# Nanobody substitutions against 5-carboxymethyl-2-hydroxymuconate isomerase

The target, bacterial 5-carboxymethyl-2-hydroxymuconate isomerase: MPHLQLDHSTTVSIKPLLELLTEEFCQIKTIDPASVKSYSRPAEHYIPGNSAPTQFIHLAVCLLEGRNPDTLQEISDRLYAIGTEYIESHAQLPVSWTLEIREMNHPTYRKSTTG

The starting nanobody, numbered sequentially along its chain: QVQLQESGGGLVQAGGSLRLSCTVSGRTDGIRALGWFRQAAGKGREFVAAMNLLGGRTYHTDSVKGRFTISKDSAKNTMYLQMNSLKPEDTAVYYCAHIDKIGNFYLEEYYDNWGQGTQVTVSS

Predicted complex (target, then binder):
Amino acid sequence: MPHLQLDHSTTVSIKPLLELLTEEFCQIKTIDPASVKSYSRPAEHYIPGNSAPTQFIHLAVCLLEGRNPDTLQEISDRLYAIGTEYIESHAQLPVSWTLEIREMNHPTYRKSTTG
Amino acid sequence: QVQLQESGGGLVQAGGSLRLSCTVSGRTDGIRALGWFRQAAGKGREFVAAMNLLGGRTYHTDSVKGRFTISKDSAKNTMYLQMNSLKPEDTAVYYCAHIDKIGNFYLEEYYDNWGQGTQVTVSS
């Protein structure tokens, strides 16, 4: 049920970053690795803001609501640190790196495996 | 198929040190993490430490933080567990294991293969 959505326009290699983020996310106590979906989406067009870097990487962590704020802060801190270290080690040009947690509405969430 | 062989166990006095080795052979190109577990007599296997091979990040159970250090020598395909300040409660058979998939390094059900184990005995 959690989704890790990695949007990007960058020369930084994305697949290893996504793997590192996913592996760290799966170590968090309340996360079931079997339920995690991680994927990246390259931006077809990117128009940076005035004076902003010409590259970006954005992680949206989509979780069902109901976790306490300390757990959400832990997720944010641990994943942001992984991304920061990776980008600092691999980027040749400045990258705008951002992370947010998006809580999904529990009563309207649906899932199944069909087929 | 991955083969794992532990070594370096033995008898040591409380407060002493040991270094365990885990030599990895076979088809190793898919390994995502290596870990150490231990099993005391009459108990289940419990997590000790692990290393994510992609970035080298390490993980430890709380009771061994500051005392045990996990490391790797890539040239020898060997993982080490340096155990310092050993206590009688560290007495167990120590196993190394590998994960080839995305999973939780703290949980034994995610590990694909296991070594045969090496006995560590800490006398008071």

All structures and outcomes here are computed predictions, and none is a laboratory measurement.

## Step 1: Y59R

Q: The binder's Tyr59, in CDR2, hydrogen-bonds to target Glu24 and rests against Gln27. How does arginine compare with the reference, the best design so far?

A: It is predicted to destabilize the complex. Arg59 forms a salt bridge with Glu24 but loses Gln27 and sits near the target's Arg78. Repulsion and the missing ring probably outweigh the new attraction.

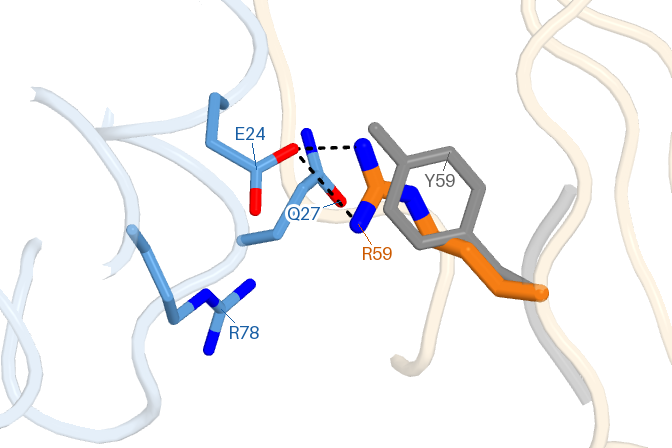
Y59R near target Glu24, Gln27 and Arg78, with the old side chain gray, the new one orange and target residues blue. These views use one predicted model apiece and draw its polar contacts as dashes; the text follows the consensus of the predictions, so the two can differ.

## Step 2: Y59F

Q: What if Tyr59 keeps its ring but loses the hydroxyl that bonds to target Glu24?

A: Predicted binding is essentially unchanged, and the reference stays. Phe59 lies against Glu24 and Gln27, suggesting that the ring matters more than the hydrogen bond.

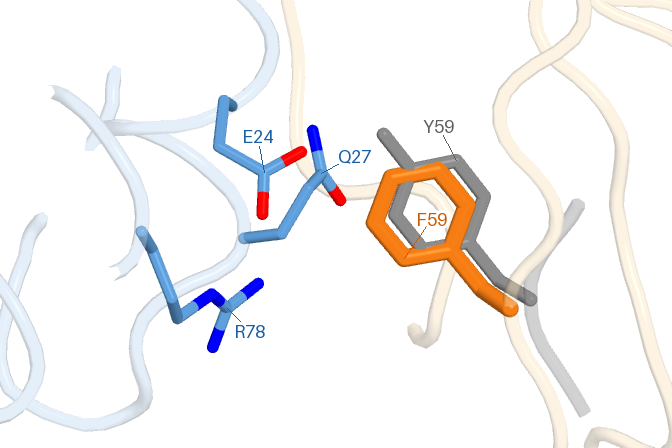
Y59F with target Glu24, Gln27 and Arg78.

## Step 3: I99R

Q: The binder's Ile99, in CDR3, has no consistent contact with the target. What does arginine do here?

A: The modelled interaction gets weaker. Arg99 forms a salt bridge with target Glu23, while binder Asn52 loses its hydrogen bond to that glutamate. The arginine may simply displace an existing partner.

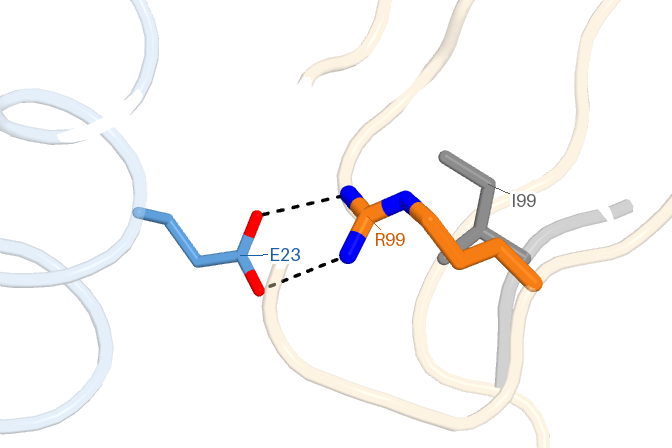
I99R beside target Glu23.

## Step 4: N104L

Q: Asn104, in the binder's CDR3, hydrogen-bonds to the backbone of target Cys26. How does leucine fare?

A: It scores far below the reference. No reliable binding arrangement emerges, so contacts cannot explain the result. Leucine's shape may fit this spot poorly.

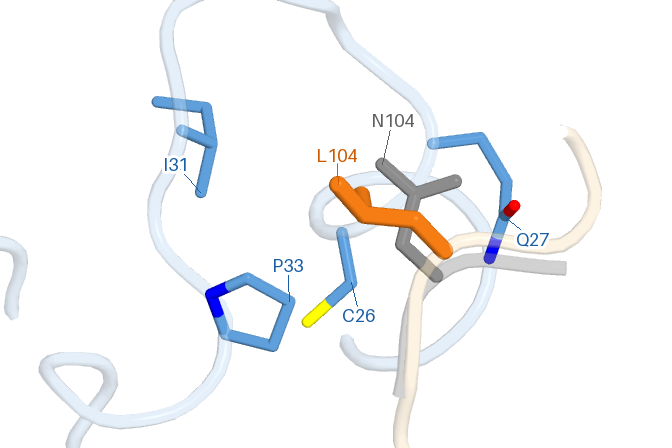
N104L with target Cys26, Gln27, Ile31 and Pro33.

## Step 5: N52Q

Q: The binder's Asn52, in CDR2, hydrogen-bonds to target Glu23. What follows from lengthening it to glutamine?

A: Predicted binding is improved, and N52Q is carried into the new reference. Gln52 keeps the hydrogen bond and also presses against Glu23, probably thanks to its extra methylene group.

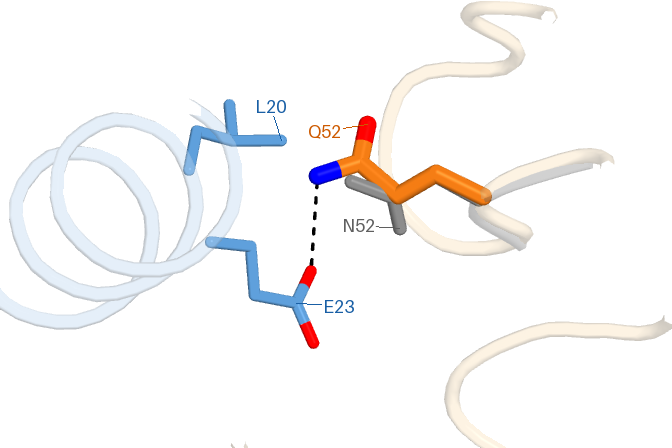
N52Q with target Leu20 and Glu23.

## Step 6: Y59H

Q: Can histidine stand in for binder Tyr59 against target Glu24 and Gln27?

A: The modelled interaction gets much weaker. His59 only grazes Glu24, and binder Arg57 stops packing against that residue. A smaller, more polar ring seems unable to cover the same surface.

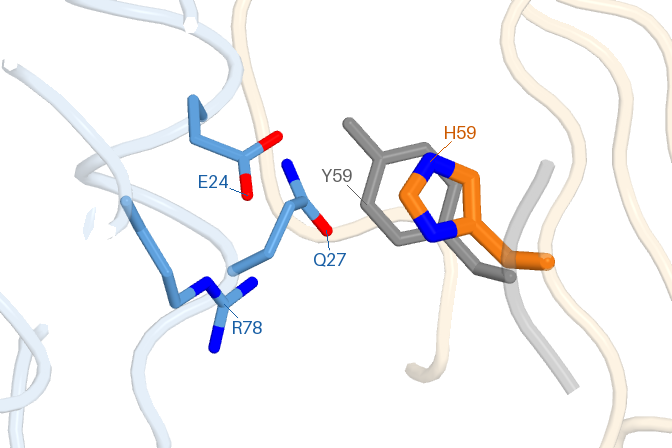
Y59H near target Glu24, Gln27 and Arg78.

## Step 7: Y106F

Q: The binder's Tyr106, in CDR3, just brushes target Gln27. What happens with phenylalanine?

A: The design scores about level with the reference, so tyrosine stays. Phe106 makes the same faint contact, suggesting that the hydroxyl contributes little in this arrangement.

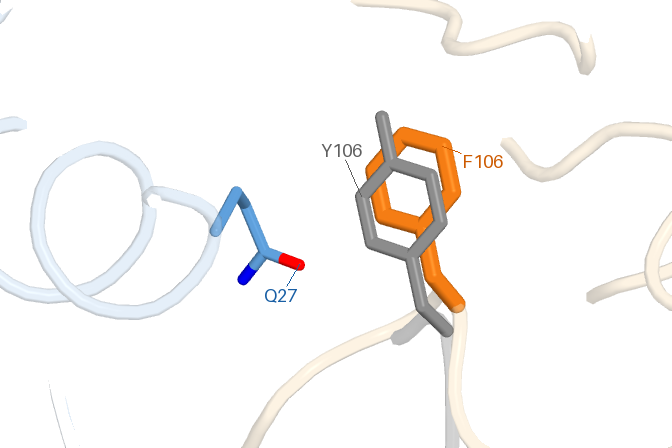
Y106F beside target Gln27.

## Step 8: G30D

Q: Gly30, in the binder's CDR1, makes no lasting contact with the target. What is the effect of aspartate?

A: Predicted binding is about the same, and glycine stays. Asp30 also remains clear of the target, probably too distant for its charge to matter.

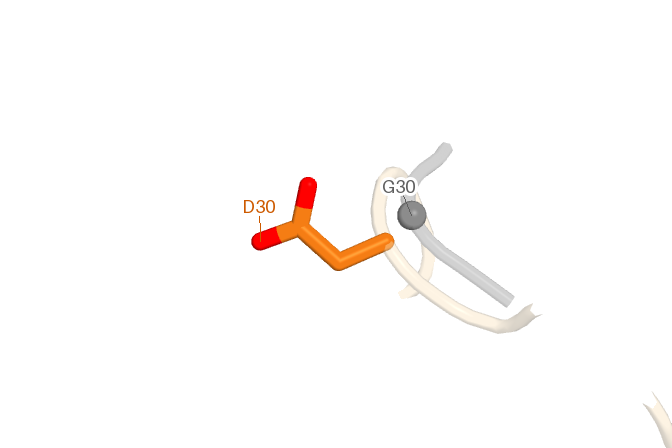
G30D, with no target residue close enough to be drawn.

## Step 9: Q52R+N104V

Q: Binder Gln52 bonds to and packs against target Glu23, while Asn104 bonds to the Cys26 backbone. How do arginine and valine do in their places?

A: The pair is predicted to stabilize the complex and enters the reference. Arg52 lies against target Leu20, and Val104 against Cys26 and Pro33. Binder Ile102 gains contact with Glu19 and Tyr106 settles against Gln27 and Lys29, although Tyr110 eases off Pro33 and Arg57 packs less on Glu24.

Compact valine may suit a nonpolar spot where leucine fitted poorly, and arginine brings positive charge toward an acidic helix. Neither substitution can be credited alone.

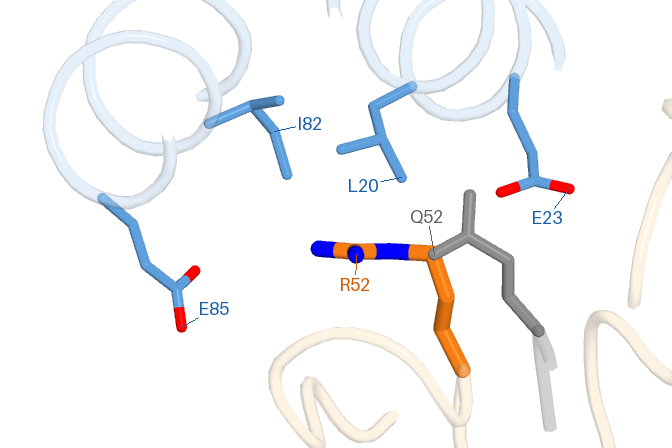
Q52R with target Leu20, Glu23, Ile82 and Glu85.

## Step 10: Y59F+F105L

Q: Binder Tyr59 engages target Glu24. Phe105, in CDR3, lies against Glu23 and Gln27 and makes a backbone hydrogen bond to Gln27. What if they become phenylalanine and leucine, respectively?

A: Predicted binding is greatly reduced. Phe59 touches Gln27 instead of Glu24, and Leu105 keeps Gln27 but loses Glu23. Binder Ile102 and Val104 also lose contact with Glu19 and Cys26, respectively. Since Y59F was neutral earlier, suspicion falls on F105L, though the reference has changed and F105L is not tested alone.

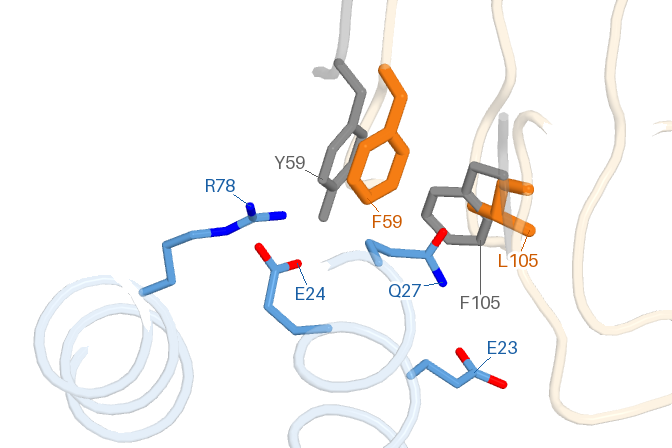
Y59F+F105L with target Glu23, Glu24, Gln27 and Arg78.

## Step 11: L54W

Q: The binder's Leu54, in CDR2, rests on target Leu20. How does the much larger tryptophan compare?

A: It scores above the reference and is carried forward. Trp54 keeps Leu20 and adds Glu85, Tyr86 and His90 on another target helix. Its broad indole ring probably buries surface that leucine cannot reach.

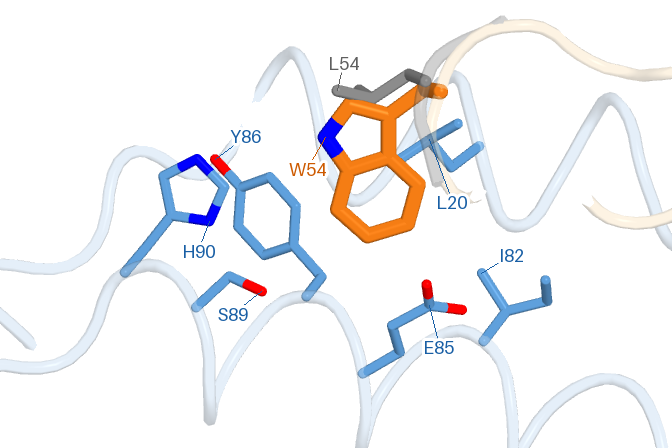
L54W among target Leu20, Ile82, Glu85, Tyr86, Ser89 and His90.

## Step 12: R57K+G103F

Q: Binder Arg57, in CDR2, forms a salt bridge with target Glu24 and packs against Glu24 and Ile82, close to Arg78. Gly103, in CDR3, makes a backbone hydrogen bond to Gln27. What do lysine and phenylalanine do in their places?

A: They are predicted to impair binding severely. The salt bridge and backbone bond survive, but Lys57 loses arginine's packing and Phe103 adds none. Binder Tyr59 also slips off Gln27, and Phe105 off Glu23. The cause could be lysine's narrower tip, strain from replacing a flexible glycine, or both.

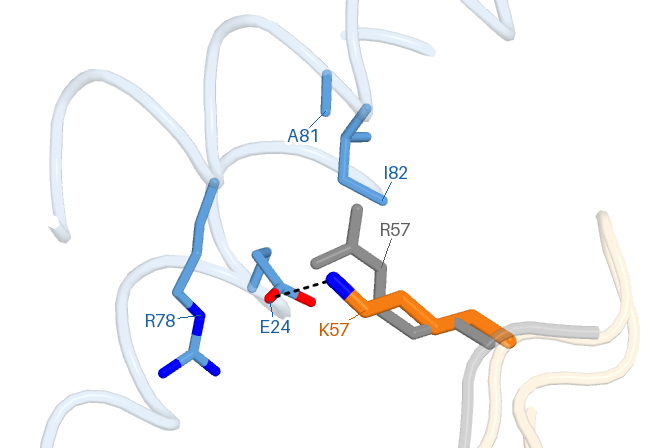
R57K with target Glu24, Arg78, Ala81 and Ile82.

## Step 13: R32F+I102T

Q: Binder Arg32, in CDR1, forms salt bridges with target Glu19 and Glu23, and Ile102, in CDR3, packs against the same residues. How do phenylalanine at 32 and threonine at 102 fare?

A: The design scores far below the reference and has no dependable modelled placement on the target. Removing both charge pairing and nonpolar bulk from one acidic patch is a plausible cause, but their shares cannot be separated.

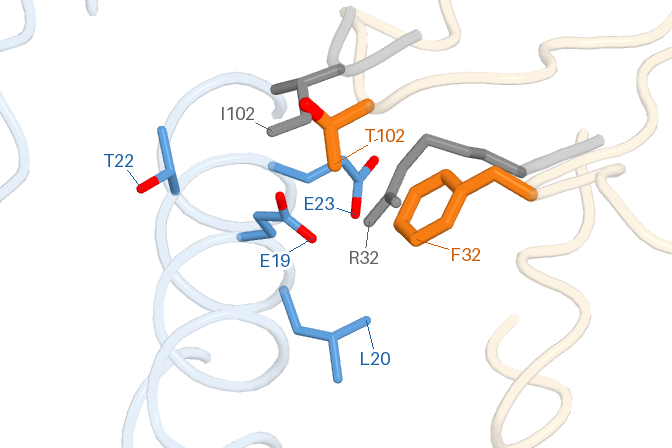
R32F+I102T with target Glu19, Leu20, Thr22 and Glu23.

## Step 14: R52K

Q: In the current reference, binder Arg52 forms salt bridges with target Glu23 and Glu24. Is lysine equivalent?

A: Predicted binding is reduced. Lys52 pairs with Glu24 but loses Glu23. Arginine's wide guanidinium group can probably span the neighbouring glutamates in a way that lysine's amino group cannot.

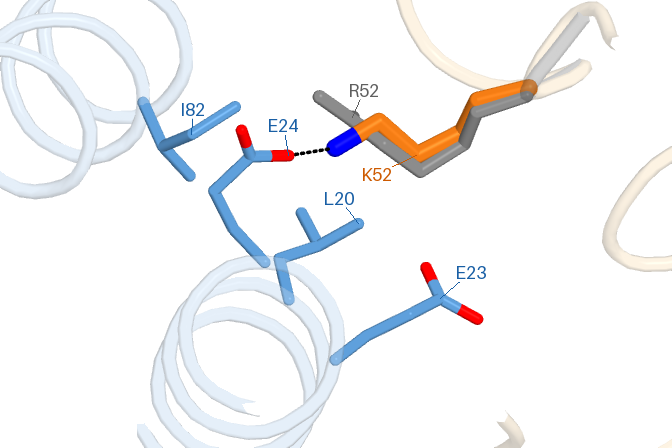
R52K with target Leu20, Glu23, Glu24 and Ile82.

## Step 15: Y106Q+Y110L

Q: In the binder's CDR3, Tyr106 now lies against target Gln27 and Lys29, while Tyr110 only skims Pro33. What comes of glutamine at 106 and leucine at 110?

A: The pair is predicted to destabilize the complex greatly. Neither new side chain holds a contact with the target. Tyr106 had more packing to lose, but Tyr110 might support the loop's shape, so either could be responsible.

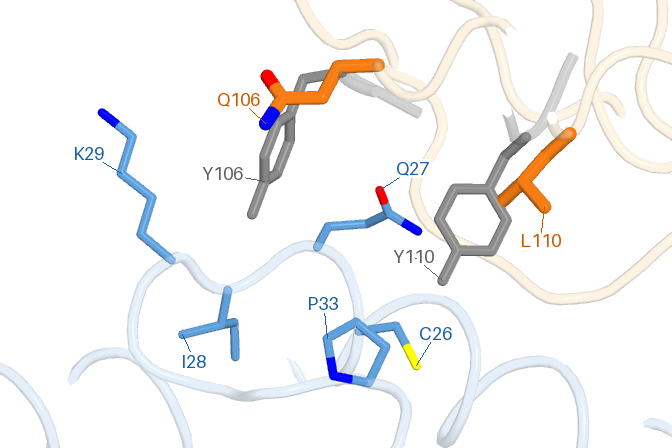
Y106Q+Y110L with target Cys26, Gln27, Ile28, Lys29 and Pro33.

## Step 16: Y59L

Q: Binder Tyr59 hydrogen-bonds to target Glu24 and lies across Glu24 and Gln27. What does leucine do here?

A: The modelled interaction gets weaker. Leu59 makes no persistent contact with the target. Together with the other substitutions here, this suggests that the position needs the reach and flat face of a six-membered aromatic ring.

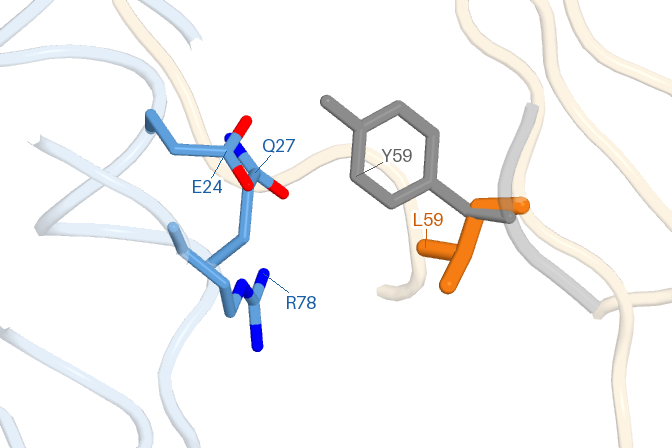
Y59L near target Glu24, Gln27 and Arg78.

## The final design

The best design is the reference from step 11, carrying N52R+L54W+N104V. It scores far above the starting nanobody, and its interface is predicted with confidence.

Final sequence: QVQLQESGGGLVQAGGSLRLSCTVSGRTDGIRALGWFRQAAGKGREFVAAMRLWGGRTYHTDSVKGRFTISKDSAKNTMYLQMNSLKPEDTAVYYCAHIDKIGVFYLEEYYDNWGQGTQVTVSS

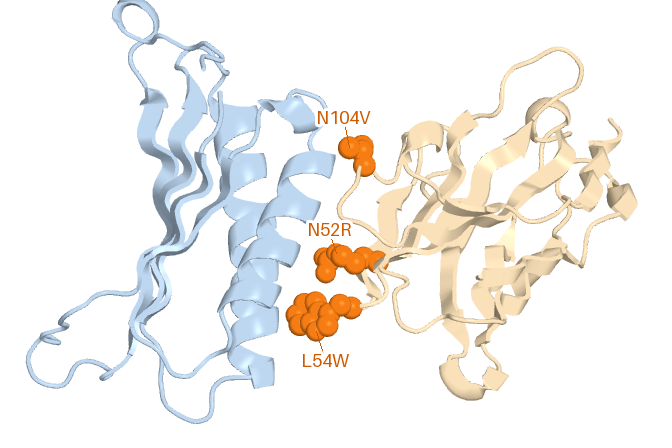
The whole final complex, with the target pale blue, the binder pale orange and side chains that differ from the start as orange spheres.

## What this target wants from a binder

The predictions favor arginines at binder positions 32, 52 and 57, facing the target's acidic Glu19, Glu23 and Glu24, with Ile102 packed alongside. They also favor aromatic surface: tryptophan at 54 to reach from Leu20 to Tyr86 and His90, and tyrosine at 59 across Glu24 and Gln27, where phenylalanine alone does about as well.

In CDR3, the favored arrangement has compact valine at 104 against Cys26 and Pro33, backbone hydrogen bonds from Gly103 and Phe105 to Gln27, and aromatic rings at 105 and 106. Support for the residues at 32, 57, 102, 103, 105 and 106, and for valine at 104, comes from paired substitutions, so their individual importance is less certain.

The predictions argue against lysine at 52, leucine at 104, and arginine, histidine or leucine at 59. Extra positive charge is not favored everywhere: at 59 it approaches the target's Arg78, and at 99 it appears to compete for a glutamate that already has partners.